The starting design is a nanobody that rests its CDR loops and part of its framework against a bacterial universal stress protein.

Target sequence: MKILVAIDQSGYSQKALECAVAKALSEKAELFIVSVNEQLYEYAEFAVGVDIEDKFTTMAHEIVDKAVAYAKGKGVAAHGELLKSHSAAGTVIDFAKDKGVDLIVVGSRGRGAIERFLLGSVATKIVTHATCSVLVVR

Starting binder: EVQLLESGGGEVQPGGSLRLSCAASGFTFSDYFMHWYRQAPGKQREWVSTIDQYGDTYYAESVKGRFTISRDNAKNTLYLQMSSLRAEDTAVYYCARERKYFGYPDVWGQGTLVTVKP

This is the structural model for those sequences.
Amino acid sequence: MKILVAIDQSGYSQKALECAVAKALSEKAELFIVSVNEQLYEYAEFAVGVDIEDKFTTMAHEIVDKAVAYAKGKGVAAHGELLKSHSAAGTVIDFAKDKGVDLIVVGSRGRGAIERFLLGSVATKIVTHATCSVLVVR
Amino acid sequence: EVQLLESGGGEVQPGGSLRLSCAASGFTFSDYFMHWYRQAPGKQREWVSTIDQYGDTYYAESVKGRFTISRDNAKNTLYLQMSSLRAEDTAVYYCARERKYFGYPDVWGQGTLVTVKP
Repeated sequence: MKILVAIDQSGYSQKALECAVAKALSEKAELFIVSVNEQLYEYAEFAVGVDIEDKFTTMAHEIVDKAVAYAKGKGVAAHGELLKSHSAAGTVIDFAKDKGVDLIVVGSRGRGAIERFLLGSVATKIVTHATCSVLVVR
Repeated sequence: EVQLLESGGGEVQPGGSLRLSCAASGFTFSDYFMHWYRQAPGKQREWVSTIDQYGDTYYAESVKGRFTISRDNAKNTLYLQMSSLRAEDTAVYYCARERKYFGYPDVWGQGTLVTVKP
């Protein structure tokens, strides 16, 4: 069994991570911990192979690394992945499909709210378009 | 092999409209996120718009409400409908295919010039 959890910098994804790790432990499942960095796509120079790190890229790496460490502390060896896209939902779904993921775990809300009210759009798109089971954690 | 060919550029008056097209070949067009970028004289190439494989669209703040990206997967064609054009929209416009997962373009067209006359 393969489980994917999508996480971001928000507190909402912590519950999703905890649920995914507990499920991976109990089912002895392979776990993918995925974060999608959407911020890089405002600047074309980052998209054309100029290797300039910014604070959002650094923060996204830290989030993934901390999540992998959390899983390891619970006895789960997880694959940490930082993905880049203008479409977080589309990228998570494609990655899940290509890895043969059986369950996608997401929080009900996420990061990326520009005016603090763009909540749940990524989760909604994943539920709508995923070809596998989706668990939305509140 | 993999090719992207833009068309539809030209000269236009301020407030005018243009529709850009990008003919894609050599790959399964419907599987890919597609982009428009632009490069004004003396500027870096900047992201304009993205459409994913499910038809969801994303726009740079500078073009929201004025530009509409779309795709016709049956014709392997990407479009950019531009309206309410301004002098700062003058640029070479590029069609681009996104590399899967690590989401930056891996194939670019040669570009089509859009000039908004003062």

Numbering runs sequentially along each chain, not by an antibody scheme. CDR1 and CDR2 sit over the target's H86–S87 loop and the following helix. CDR3 pairs with the backbone of target K84, while the framework leans on target A44 and E45. Every complex here is a computed model, and every binding outcome is a prediction rather than a measurement.

## Mutant 1: F102Y

Benchmarked against the starting design, F102Y ranks higher for predicted binding and becomes the incumbent. Either ring at this CDR3 position only grazes target K84, so the contacts do not explain the gain.

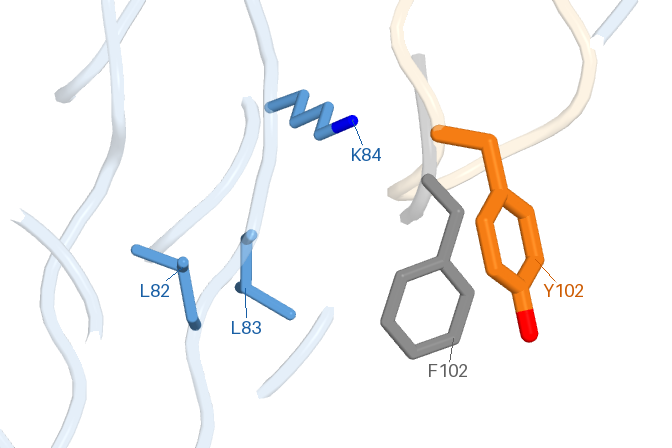
F102Y beside target L82, L83 and K84, with the old side chain gray, the new one orange and target residues blue. Dashes in these pictures mark polar contacts in a single prediction; the text goes by what most predictions agree on, which may be fewer bonds.

## Mutant 2: Q53Y

With Q53Y in CDR2, predicted affinity falls far below the incumbent's. Glutamine hydrogen-bonds to target D94 and the backbone of G90, whereas the tyrosine mutant cannot be placed reliably. The ring may be too bulky beside this helix, and glutamine stays.

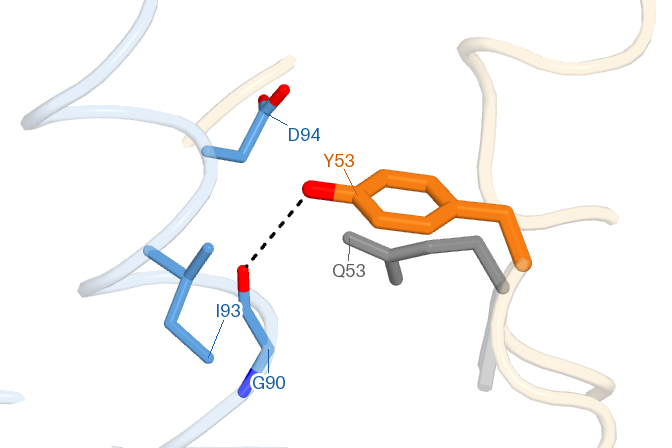
Q53Y with target G90, I93 and D94.

## Mutant 3: T50Q

Owing to T50Q, the modeled complex strengthens greatly, and the edit is carried forward. Threonine in CDR2 rests against target H86; glutamine keeps that contact and reaches a hydrogen bond with S85, a plausible source of the gain. Elsewhere, binder F33 trades target S87 for D94, and binder R45 and Y54 gain hydrogen bonds to target E45 and D94, respectively.

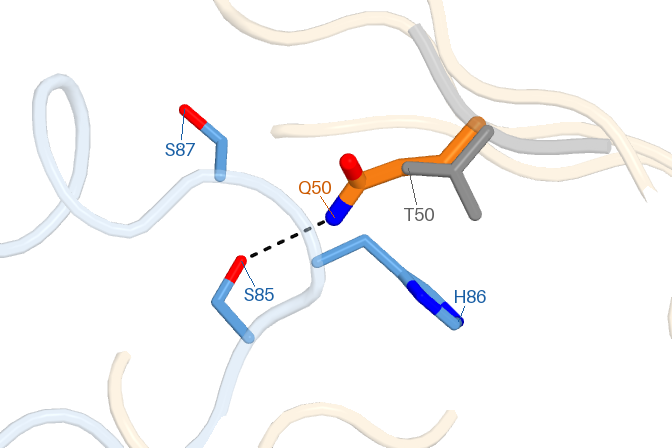
T50Q with target S85, H86 and S87.

## Mutant 4: Y58T

Against the incumbent, Y58T ranks about equally for predicted binding and is not kept. The CDR2 tyrosine lies against target H86 and S87 and hydrogen-bonds to K125. Threonine retains only H86, suggesting that the other contacts are dispensable.

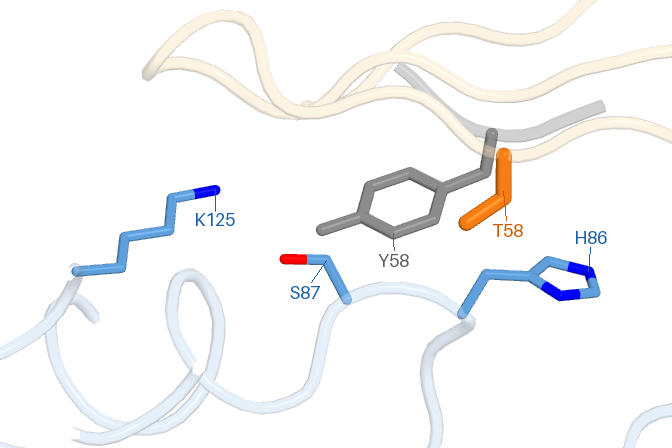
Y58T with target H86, S87 and K125.

## Mutant 5: Q53S

With Q53S on the binder, predicted affinity rises, giving a new incumbent. Serine gives up glutamine's hydrogen bond to target D94 and merely brushes that residue. Taken with Q53Y, this suggests that small size matters more here than the bond does.

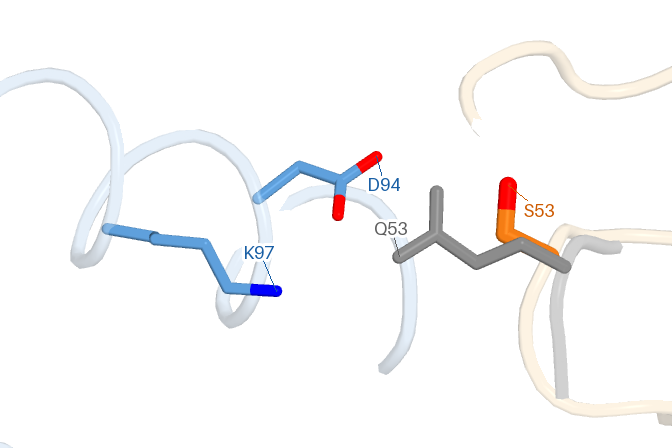
Q53S with target D94 and K97.

## Mutant 6: F33K

F33K weakens the modeled complex sharply and is discarded. The CDR1 phenylalanine covers G90, T91 and D94 on the target helix. Lysine contacts target S87, hydrogen-bonds to T91 and forms a salt bridge with D94, while binder Y101 and Y104 lose hydrogen bonds to the target backbone. Charged groups must shed water to pair, and the new bonds probably cannot repay both that cost and the lost ring packing.

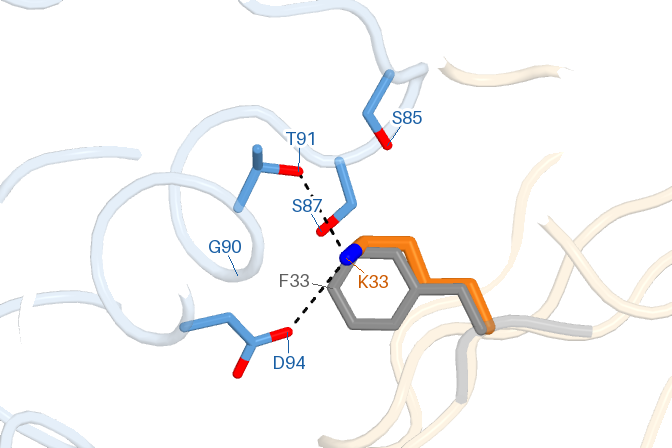
F33K with target S87, G90, T91 and D94.

## Mutant 7: Q50S

Benchmarked against the incumbent, Q50S ranks about the same for predicted binding, so glutamine remains. Serine replaces the hydrogen bond to target S85 with one to H86. A bond to either loop residue may suffice; the original threonine, despite its hydroxyl, makes neither in the model.

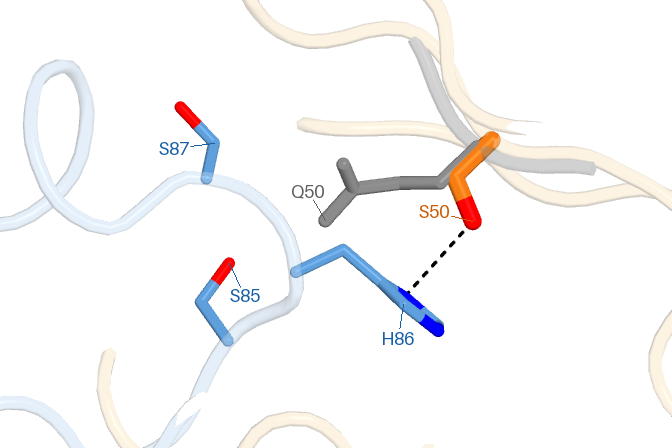
Q50S with target S85, H86 and S87.

## Mutant 8: G103D

With G103D in CDR3, predicted affinity drops steeply, and the incumbent stands. Glycine makes a backbone-to-backbone hydrogen bond with target K84, whereas aspartate only presses against it. The binder shifts, losing framework contacts with target Y43 and A44. Such close backbone pairing probably leaves little room for a side chain, even one opposite in charge to the lysine.

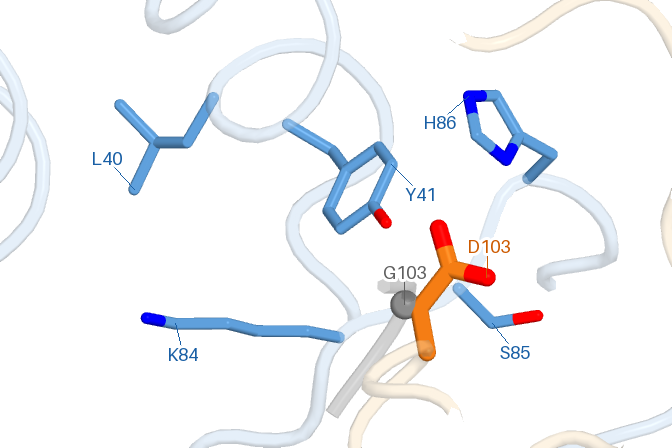
G103D with target L40, Y41, K84, S85 and H86.

## Mutant 9: Y102D

After Y102D, the modeled complex is about as strong as before, and tyrosine stays. The ring skims target A47, V50 and K84, while aspartate skims only K84. A negative charge near that lysine brings no evident benefit.

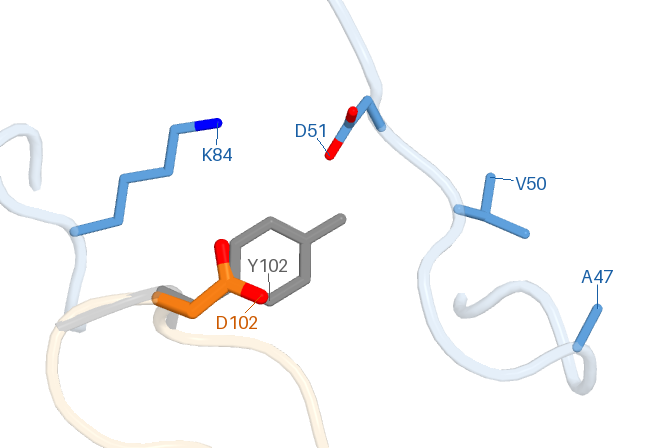
Y102D with target A47, V50, D51 and K84.

## Mutant 10: Y54S

Y54S ranks far below the incumbent for predicted binding and is dropped. This CDR2 tyrosine lies across target G90, I93, D94 and H129 and hydrogen-bonds to D94. Serine reaches only H129, and binder E98 and Y101 also lose contacts. New polar links, including a salt bridge from binder K100 to target D98, apparently cannot replace a ring spanning this helical surface.

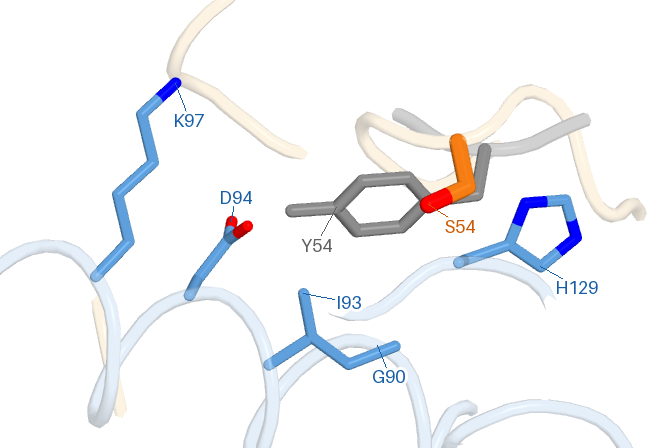
Y54S with target G90, I93, D94 and H129.

## Mutant 11: Y102N

With Y102N, predicted affinity roughly matches that of the incumbent, which is retained. Asparagine exchanges tyrosine's faint contacts for similarly faint ones with target L40 and K84. Binder Y54 gains a hydrogen bond to target K97, with no apparent payoff.

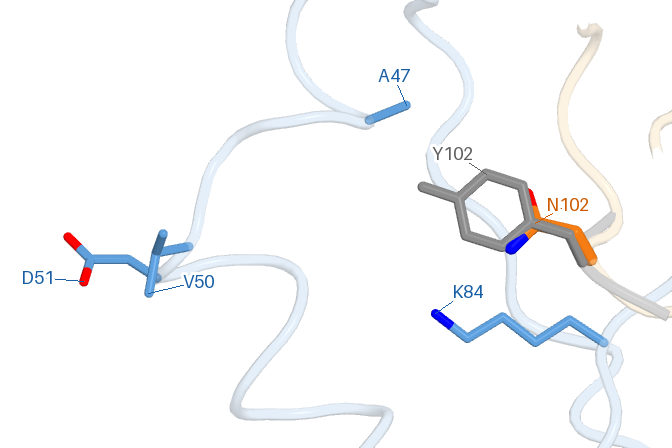
Y102N with target A47, V50, D51 and K84.

## Mutant 12: Y102R

Y102R leaves the predicted strength of the complex about unchanged and is not adopted. Like tyrosine, arginine hardly engages the target, grazing L82 and K84, and the bond from binder Y54 to target K97 appears again. Either charge seems acceptable here.

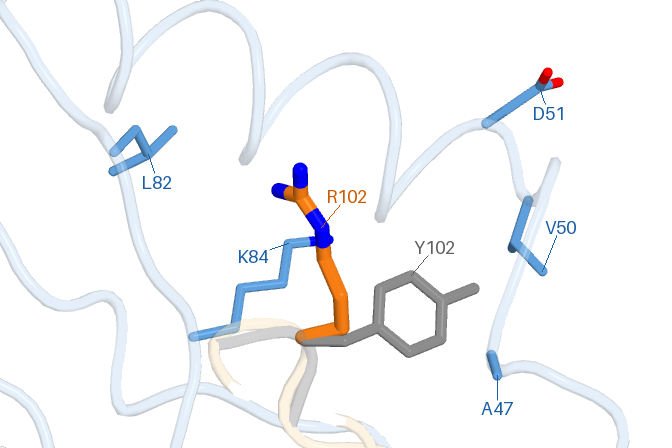
Y102R with target A47, V50, L82 and K84.

## Mutant 13: Y54T

Compared with the incumbent, Y54T ranks lower for predicted binding and is set aside. Like serine, threonine keeps target H129 but loses the packing on G90, I93 and D94 and the hydrogen bond to D94. The penalty is smaller than serine's, perhaps thanks to the extra methyl group, though the contacts do not show why.

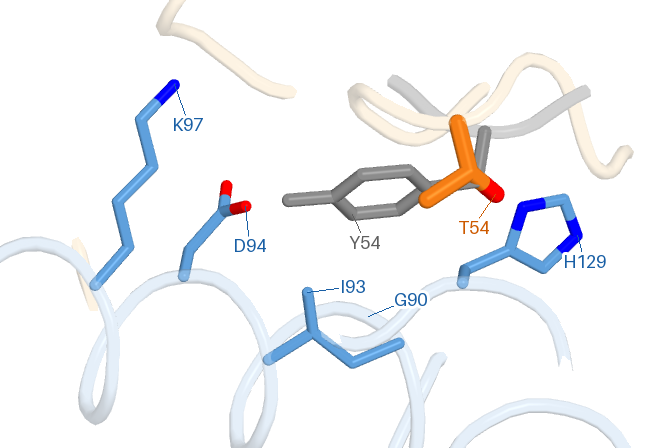
Y54T with target G90, I93, D94 and H129.

## Mutant 14: E98H

With E98H in CDR3, predicted affinity decreases greatly, so glutamate stays. Its hydrogen bond to target S85 disappears, and histidine finds no lasting partner on the target. Binder Q50 also loses its bond to target S85, as does binder Y104 to the backbone of target Y41. Glutamate therefore seems to support a wider polar network.

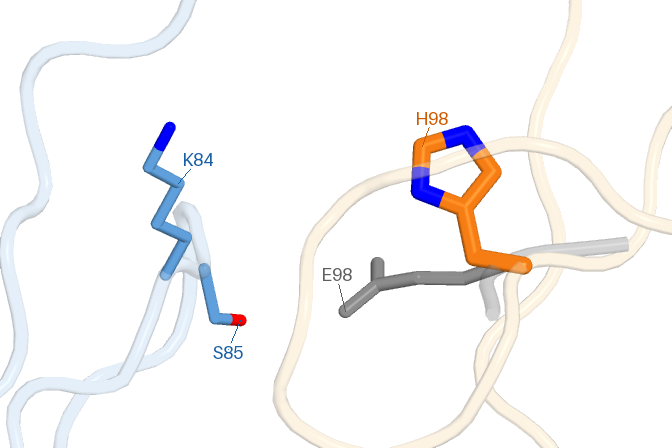
E98H with target K84 and S85.

## Mutant 15: Y102V

After Y102V, the complex is predicted to hold about as well, and the incumbent remains. Valine brushes target L40 and K84 in place of A47, V50 and K84. Branching close to the backbone appears to be tolerated.

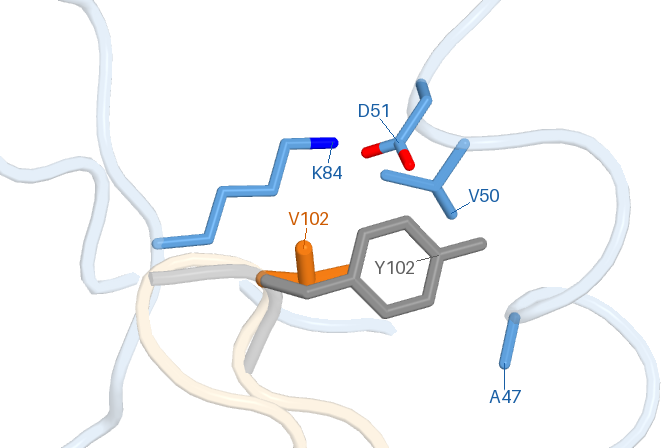
Y102V with target A47, V50, D51 and K84.

## Mutant 16: Y102L

Y102L ranks about level with the incumbent for predicted binding and is not kept. Of tyrosine's light contacts, leucine retains only target K84. Since aliphatic, polar and charged residues all serve, the earlier gain over phenylalanine is hard to credit to a specific tyrosine interaction.

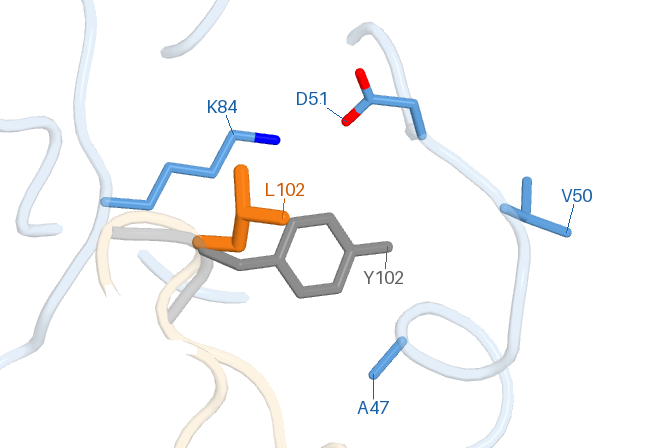
Y102L with target A47, V50, D51 and K84.

## Mutant 17: Y101E

With Y101E in CDR3, predicted affinity falls sharply, and the incumbent stands. Tyrosine nestles against target L83, T91, D94 and F95, hydrogen-bonding to D98 and to the backbone of D94 and F95. Glutamate preserves the backbone pairing with target K84 and contact with L83 and F95, but loses those bonds to the helix. It also brings negative charge close to target D98, so repulsion probably compounds the loss.

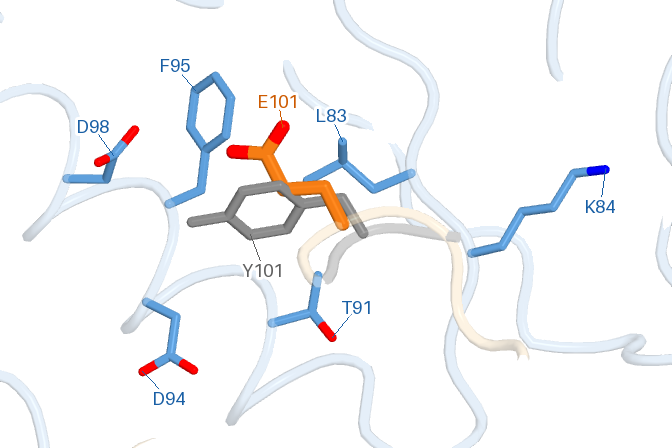
Y101E with target L83, K84, T91, D94, F95 and D98.

## What this target wants

The best design of the series carries T50Q, Q53S and F102Y. It ranks far above the start for predicted binding, and its interface is modeled with confidence.

Final binder: EVQLLESGGGEVQPGGSLRLSCAASGFTFSDYFMHWYRQAPGKQREWVSQIDSYGDTYYAESVKGRFTISRDNAKNTLYLQMSSLRAEDTAVYYCARERKYYGYPDVWGQGTLVTVKP

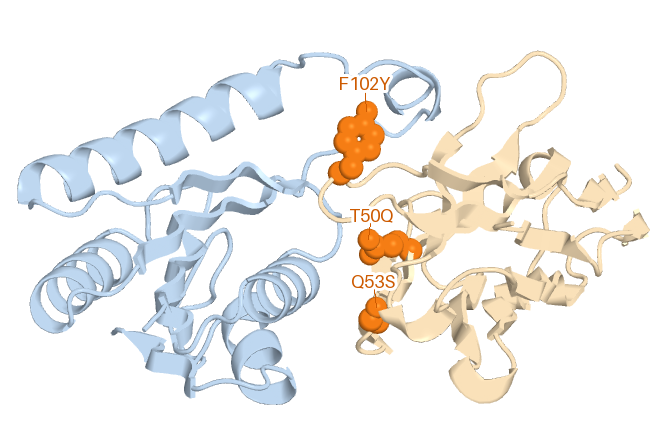
The whole final complex, with the target pale blue, the binder pale orange and the side chains changed by T50Q, Q53S and F102Y as orange spheres.

The predictions favor aromatic rings at binder positions 33, 54 and 101, lying against the target helix around D94. Along the target's K84–H86 stretch, they favor glycine at binder position 103 for backbone pairing, glutamate at 98 to bond with target S85, and a residue at 50 that hydrogen-bonds to the loop, such as glutamine or serine. A small serine does best at binder position 53. Position 58 accepts threonine as well as tyrosine, and 102 accepts varied chemistry, although phenylalanine fares less well.

The changes to avoid in the binder, by these predictions, are a bulky ring at 53, aspartate at 103, histidine at 98, a small residue at 54, and exchanging the rings at 33 and 101 for charges, even when the exchange creates a salt bridge.